Tuning a minibinder against YbeY

The target is the endoribonuclease YbeY, an RNA-cutting enzyme, from the Patescibacteria group. Its site spans an exposed strand edge, neighboring helices and a sheet face rich in glutamates.

Target sequence: MAKSVNKKNFEILNKTKTNSSIDELVFADVKSAVLGNDYELSLVIVGKNEIRRLNKSYRNVDEATDILSFTVSGKEGEIFLCPEIALKEAPRFGRNYDNFMKFLFIHGLTHLKGFEHSSKMESEEKKTRKKFRV

The starting design is a 69-residue minibinder that meets this site with a short strand and two helices.

Starting sequence: QRHYIRPDDPELLIKMIEDHFGRLREVPSGSRRQRRRLIRFITRLIARLRELGEEAAADRFSRQLARFL

Here is the predicted structure of the unmutated complex.
Amino acid sequence: MAKSVNKKNFEILNKTKTNSSIDELVFADVKSAVLGNDYELSLVIVGKNEIRRLNKSYRNVDEATDILSFTVSGKEGEIFLCPEIALKEAPRFGRNYDNFMKFLFIHGLTHLKGFEHSSKMESEEKKTRKKFRV
Amino acid sequence: QRHYIRPDDPELLIKMIEDHFGRLREVPSGSRRQRRRLIRFITRLIARLRELGEEAAADRFSRQLARFL
């Protein structure tokens, strides 16, 4: 059981006291499709206070945000995702919570794959979203 | 706003390393995978800091990391 769960090199850690309500199997499939099984990814679910602290520490911006992603190599990355902020922001994007969480995750994965903000990155994101009905 | 970070600034790298050490110190004793993941990330951040020429800081963090290995 444990070995088959980690064959995608994808770990989800929830540091909040609430259920994130994400479909972890779908998230694992999306990670594998975008980054491949060999990419080491940690998805860390955090509350708004923790993501505000991270945003201030890493970007010197003292406010909570829905997602932060970073990498130090082409084979390793970390995504911090804040369900509280995502839930609040989802209506602004015309999306419900479940859909918006996938939307954010795909965006973070596309950055980790090496795309920069551009029309090419938007095209890659749209292709992934279409594949996963996001 | 979607915030992607690729650290090219030594001051930023130092902050990130310190933050990850803070998380590593708080990992529950039974969370072996989380511990291994954090050690790996810290190792890569230290290597990047060294690539940017911060040899003394990288050496200091490497000695600090050794206490968890």
């Amino acid at each position: 059981m444990a070995k088959s769960v980690n064959k995608k090199n994808f770990e989800i850690l929830n540091k909040t006291k609430t259920n994130s309500s994400i479909d972890e199997l779908v998230f694992a499939d999306v990670k594998s499709a975008v980054l491949g099984n060999d990419y080491e990814l940690s998805l860390v679910i955090v509350g708004k206070n923790e993501i505000r602290r991270l945003n201030k520490s890493y970007r010197n911006v003292d406010e909570a945000t829905d997602i932060l992603s970073f990498t130090v190599s082409g084979k390793e990355g970390e995504i911090f995702l804040c369900p509280e902020i995502a839930l609040k922001e989802a209506p602004r994007f015309g999306r419900n919570y479940d859909n918006f969480m996938k939307f954010l995750f795909i965006h973070g994965l596309t950055h980790l794959k090496g795309f920069e903000h551009s029309s090419k990155m938007e095209s890659e994101e749209k292709k992934t979203r279409k594949k996963f009905r996001v | 706003q979607r915030h992607y970070i690729r650290p090219d600034d030594p001051e930023l790298l130092i902050k990130m390393i310190e933050d990850h050490f803070g998380r590593l110190r708080e990992v529950p004793s039974g969370s072996r995978r989380q511990r291994r993941r954090l050690i790996r990330f810290i190792t890569r951040l230290i290597a990047r800091l060294r690539e940017l020429g911060e040899e003394a800081a990288a050496d200091r963090f490497s000695r600090q990391l050794a206490r968890f290995l």

Nothing here was measured: all structures and effects come from a structure prediction model. Each step mutates the template, meaning the best design so far, and is compared with it.

What happens on mutating arginine 2 to glycine, in the binder's opening loop?

Result: Predicted affinity is about the same, and the template stays. Arg2 forms a salt bridge with target Asp66 and lies against Ile67, Phe93, Leu104 and His107. Glycine offers only a backbone hydrogen bond to Asp66, but binder Gln1 picks up target Phe93 and His107, which may compensate.

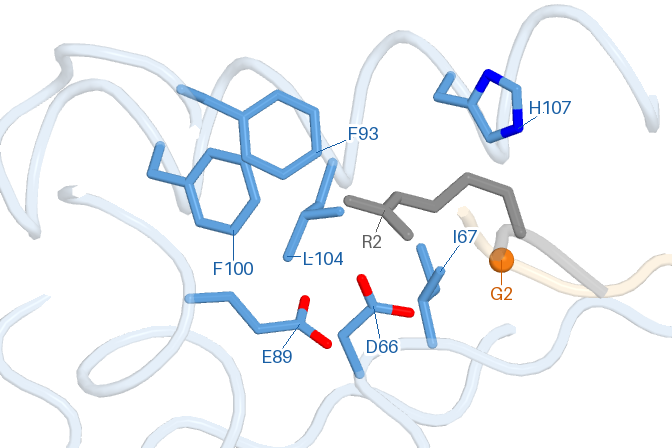
Arginine 2 to glycine near target Asp66, Phe93 and His107, with the old side chain gray, the new one orange and target residues blue. Only one of the repeated predictions is pictured each time, with dashes for its possible hydrogen bonds; the description keeps to bonds found in a majority of the models.

What about proline 7 to asparagine, just after the binder's strand?

Result: The mutant is expected to be a much stronger binder and becomes the template. Proline only grazes target Thr71, whereas asparagine rests against it and hydrogen bonds to the backbone of target Val72. That bond, which proline cannot donate, plausibly secures the end of the strand pairing.

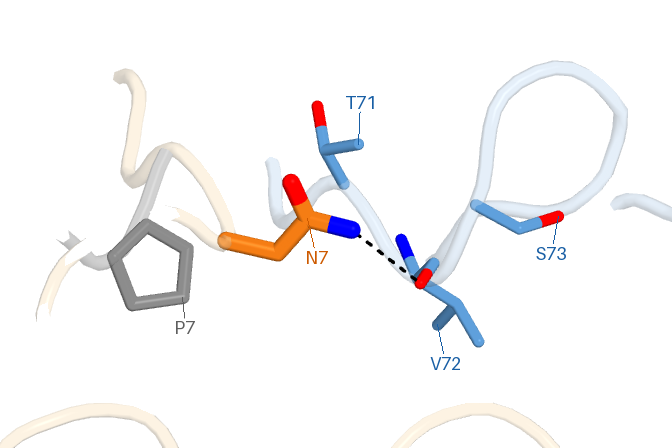
Proline 7 to asparagine, with target Thr71, Val72 and Ser73.

How does tyrosine 4 to valine, within the strand, compare?

Result: Predicted affinity holds steady, so the mutation is not kept. Tyrosine touches target Ser69, His111 and Leu112 and hydrogen bonds to Thr71 and the His111 backbone. Valine, a good strand former, retains just the Ser69 and His111 contacts, suggesting that the ring is dispensable.

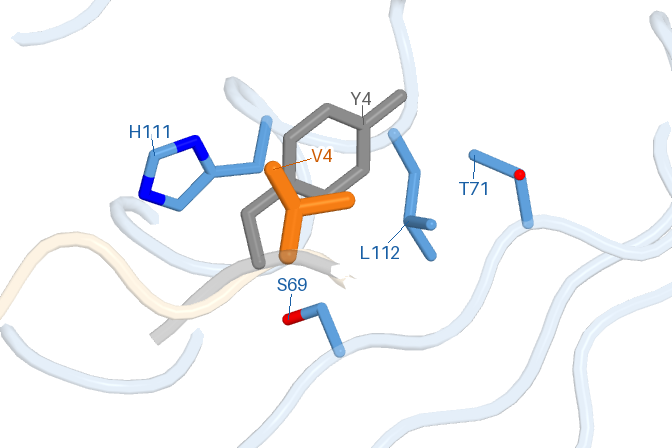
Tyrosine 4 to valine, with target Ser69, Thr71, His111 and Leu112.

What does leucine 12 to tyrosine do in the first helix?

Result: Predicted affinity decreases sharply, and leucine stays. Both residues contact target Tyr58, and tyrosine also reaches Arg59. However, binder Lys15 and Met16 lose their backbone hydrogen bonds to that Tyr58, so the larger ring may disturb how the helix sits.

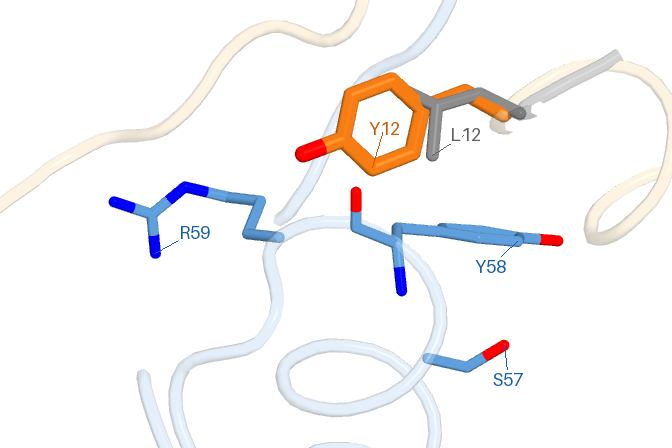
Leucine 12 to tyrosine, with target Ser57, Tyr58 and Arg59.

In the second helix, what comes of phenylalanine 41 to methionine?

Result: This design is expected to be a weaker binder and is set aside. Phenylalanine covers target Glu40, Ser42, Val72, Glu76 and Glu78, while methionine misses Glu40 and Ser42. A broad, flat ring probably suits this sheet face better than a narrow, flexible chain.

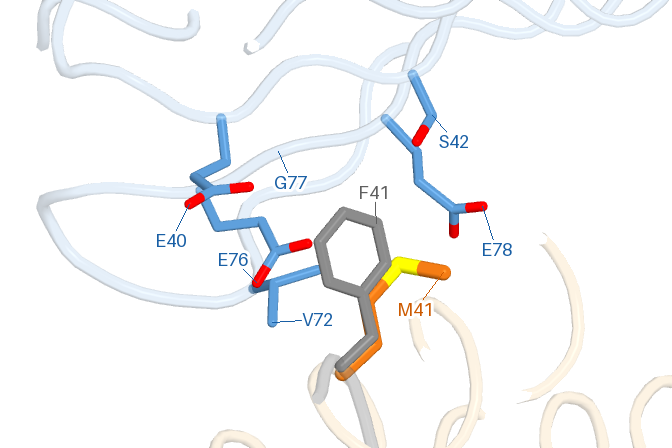
Phenylalanine 41 to methionine, with target Glu40, Ser42, Val72, Glu76 and Glu78.

One turn earlier, how does arginine 37 to tyrosine fare?

Result: There is a large decrease in predicted affinity, and the template is unchanged. Arginine's salt bridge with target Glu11 gives way to a contact with Ser42, and binder Ile5 loses its backbone bond to target Thr71. A neutral ring seems a poor substitute for positive charge on this acidic surface.

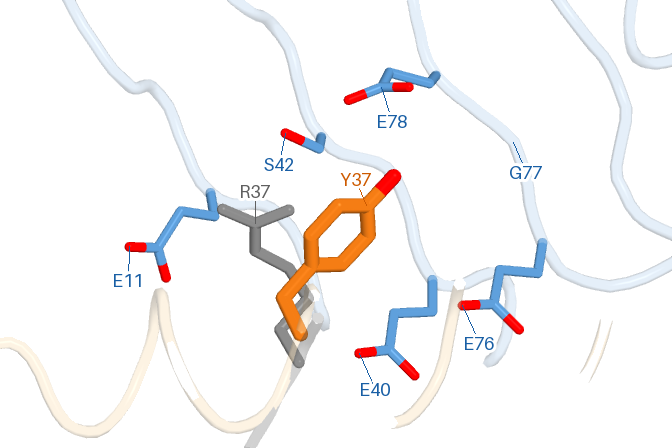
Arginine 37 to tyrosine, with target Glu11, Glu40 and Ser42.

What if methionine 16 to alanine is combined with phenylalanine 41 to serine?

Result: The pair is expected to make a much weaker binder, and neither is kept. Ala16 still touches target Tyr58 and Phe70 but loses the backbone bond to Tyr58. Ser41 trades the ring's broad coverage for a hydrogen bond to target Glu76. Both mutations remove hydrophobic bulk, and their effects cannot be separated.

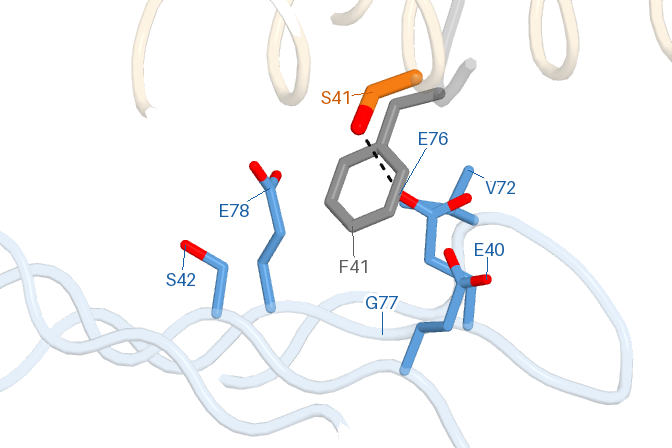
Phenylalanine 41 to serine, with target Glu40, Ser42, Val72, Glu76 and Glu78.

What follows from glutamine 34 to leucine, in the second helix?

Result: Predicted affinity decreases greatly, so glutamine stays. Glutamine only brushes target Glu11 and Leu13. Leucine settles against Leu13, an apparently sensible hydrophobic match, while binder Met16 loses its backbone bond to target Tyr58. The contacts do not readily explain so large a drop.

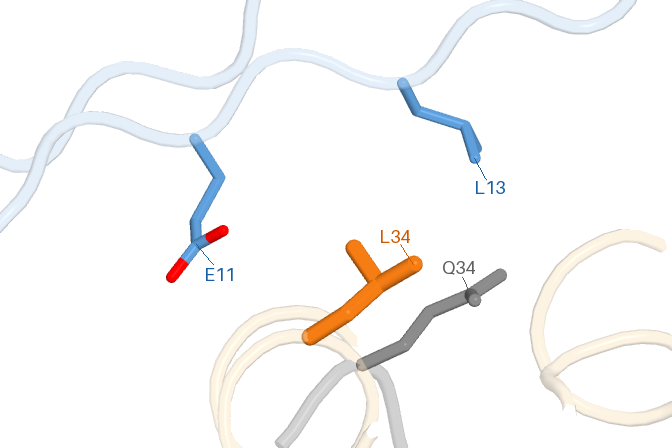
Glutamine 34 to leucine, with target Glu11 and Leu13.

Back on the strand, what does tyrosine 4 to glutamine do?

Result: Predicted affinity barely moves, and the template stands. Glutamine gives up tyrosine's contacts with target Ser69, Thr71 and Leu112, but lies against His111 and hydrogen bonds to it. This position apparently accepts polar as well as hydrophobic side chains.

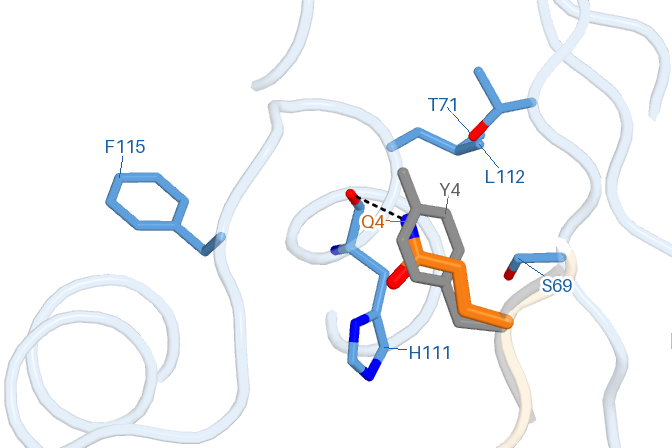
Tyrosine 4 to glutamine, with target Ser69, Thr71, His111 and Leu112.

How does the design respond to arginine 37 to histidine?

Result: It is expected to be a far weaker binder, and arginine stays. Histidine still touches target Glu11 and adds a hydrogen bond to Ser42, but it is shorter and mostly uncharged, and the salt bridge disappears. Tyrosine lost that bridge too, which points to the charge pair as important.

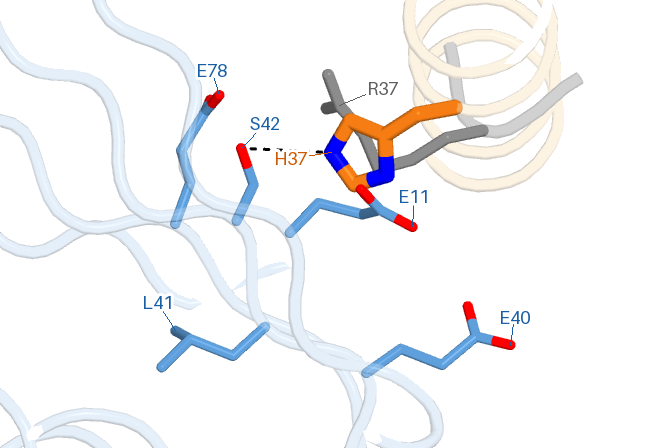
Arginine 37 to histidine, with target Glu11, Glu40 and Ser42.

What about tyrosine 4 to isoleucine together with arginine 33 to asparagine?

Result: Predicted affinity is essentially unchanged, and neither carries forward. Ile4 lies against target Ser69, Thr71, His111 and Leu112 without tyrosine's hydrogen bonds. In the second helix, Arg33 rests on target Asn6, whereas Asn33 only skims Asn6 and Glu11. Neither original side chain appears essential.

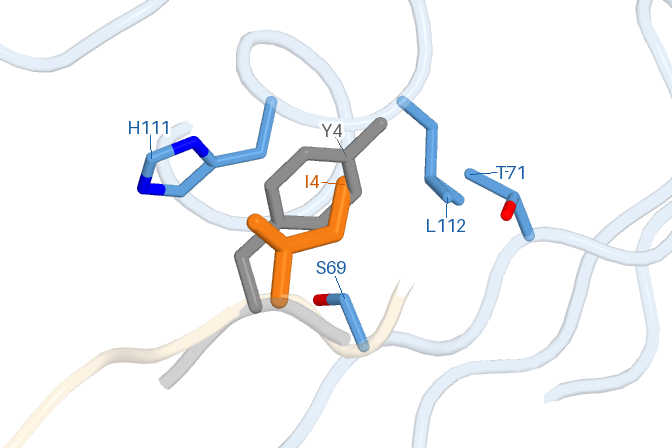
Tyrosine 4 to isoleucine, with target Ser69, Thr71, His111 and Leu112.

What happens with histidine 20 to tyrosine plus glutamine 34 to asparagine, one in each helix?

Result: The design is expected to bind about as well as the template, which stays. Tyr20 preserves histidine's hydrogen bond to target Glu78 and also leans on that residue. Asn34 loses glutamine's faint contact with the target, which was probably contributing little.

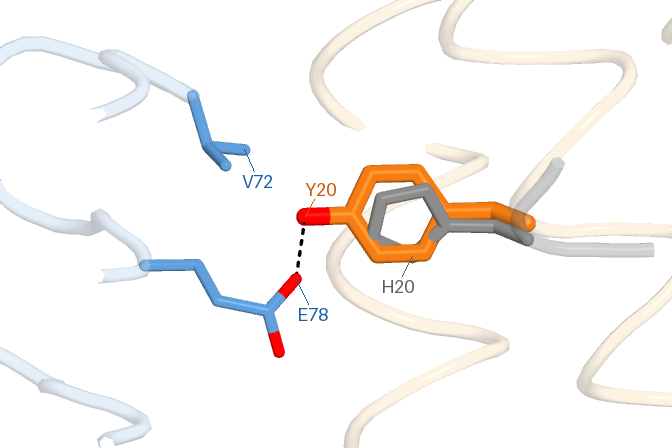
Histidine 20 to tyrosine, with target Val72 and Glu78.

How does tyrosine 4 to valine fare alongside arginine 44 to serine, in the second helix?

Result: Predicted affinity increases, and both mutations enter the template. Val4 again keeps only target Ser69 and His111. Ser44 replaces arginine's salt bridge to target Glu76 with a hydrogen bond, while binder Arg2 gains contacts with target Asp66 and Ile67. Valine alone made no difference, so the gain probably comes from serine or the combination, though the local contacts do not show why.

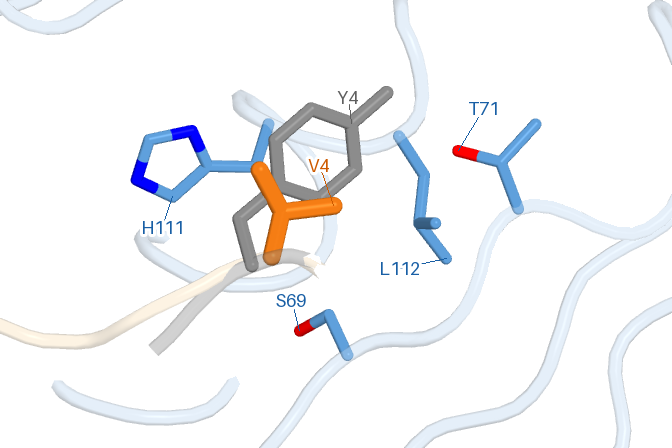
Tyrosine 4 to valine, with target Ser69, Thr71, His111 and Leu112.

At the binder's N-terminus, what does glutamine 1 to serine do?

Result: Predicted affinity stays level, and glutamine is retained. Gln1 has no lasting contact with the target, while Ser1 makes a backbone hydrogen bond to target Thr65. A bond at a flexible chain end may be worth little.

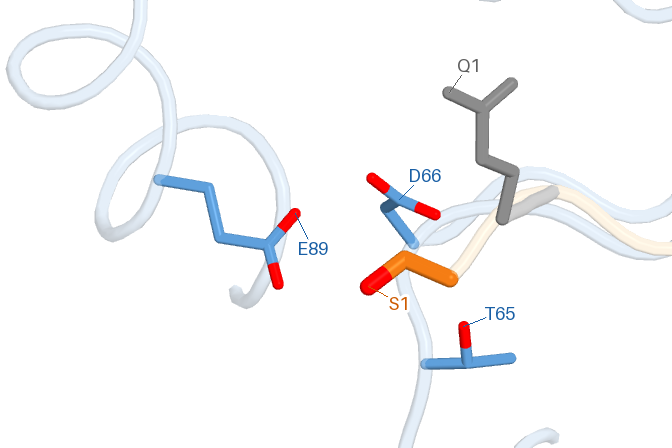
Glutamine 1 to serine near target Thr65, Asp66 and Glu89, with the old binder laid onto the new pose.

What is the effect of asparagine 7 to glutamine?

Result: A much weaker binder is expected, so asparagine stays. Glutamine carries the same amide on a longer chain, yet it loses the hydrogen bond to the target's Val72 backbone and hardly reaches Thr71. The amide's exact placement seems to matter.

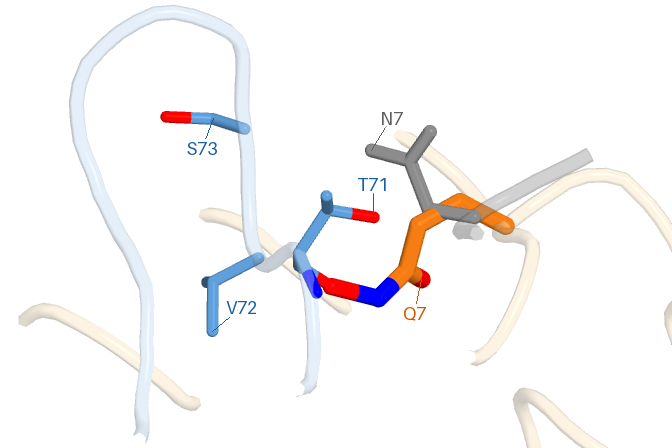
Asparagine 7 to glutamine, with target Thr71, Val72 and Ser73.

What comes of glutamine 34 to arginine?

Result: There is no real change in predicted affinity, and the template is kept. Where glutamine was barely in contact, arginine forms a salt bridge with target Glu11 and lies against Leu13. Binder Arg37 already pairs with that glutamate in the template, so another partner may add little.

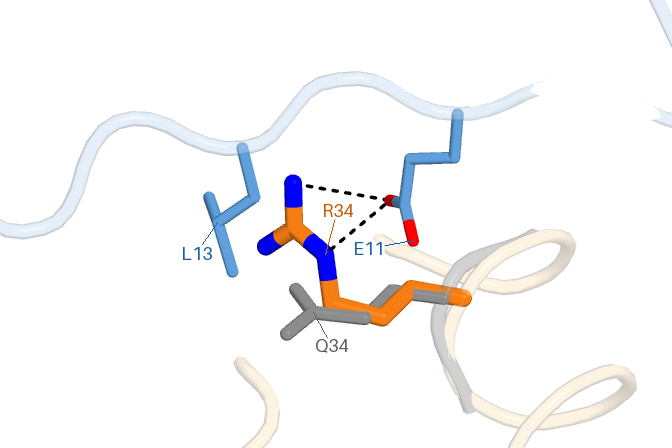
Glutamine 34 to arginine, with target Glu11 and Leu13.

And asparagine 7 to proline combined with glutamine 34 to arginine?

Result: Predicted affinity decreases, and neither is adopted. Pro7 loses the bond to the target's Val72 backbone and only grazes Thr71. Arg34 touches target Glu11 and Leu13, this time without a salt bridge. Since arginine alone made no difference, proline is the likelier cause.

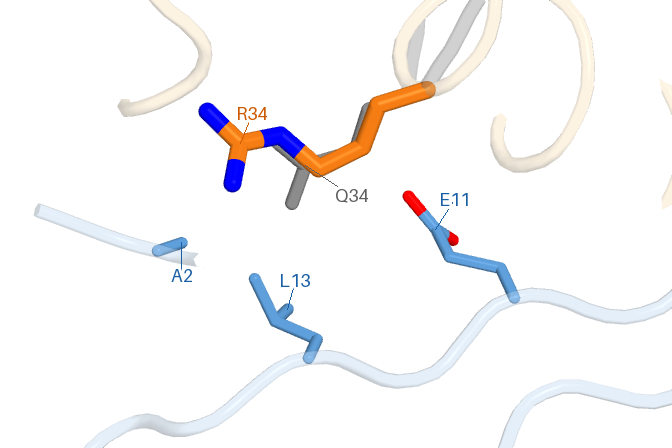
Glutamine 34 to arginine, with target Ala2, Glu11 and Leu13.

The best design carries tyrosine 4 to valine, proline 7 to asparagine and arginine 44 to serine. It is expected to be a much stronger binder than the starting design, and its interface is modelled with confidence.

Final sequence: QRHVIRNDDPELLIKMIEDHFGRLREVPSGSRRQRRRLIRFITSLIARLRELGEEAAADRFSRQLARFL

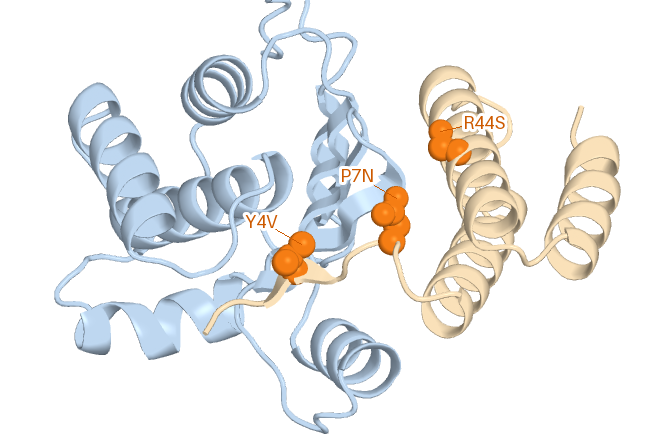
The final complex, with the target pale blue, the binder pale orange and side chains that differ from the start as orange spheres.

For this target, the predictions favor a binder strand whose His3 and Ile5 pair backbone to backbone with target Ser69 and Thr71, followed by asparagine at position 7 to reach the target's Val72 backbone. In the first helix, binder Leu12 and Met16 supply hydrophobic contact with target Tyr58, though Met16 was never changed alone. In the second, the predictions favor arginine at 37 for target Glu11, phenylalanine at 41 across the sheet face and, at least alongside Val4, a small serine at 44.

Binder positions 1, 2 and 4 look tolerant, as do 20 and 33 in paired mutations, and 34 accepts the polar side chains tried. The predictions argue against proline or glutamine at 7, tyrosine at 12, leucine at 34, neutral rings at 37 and giving up the ring at 41.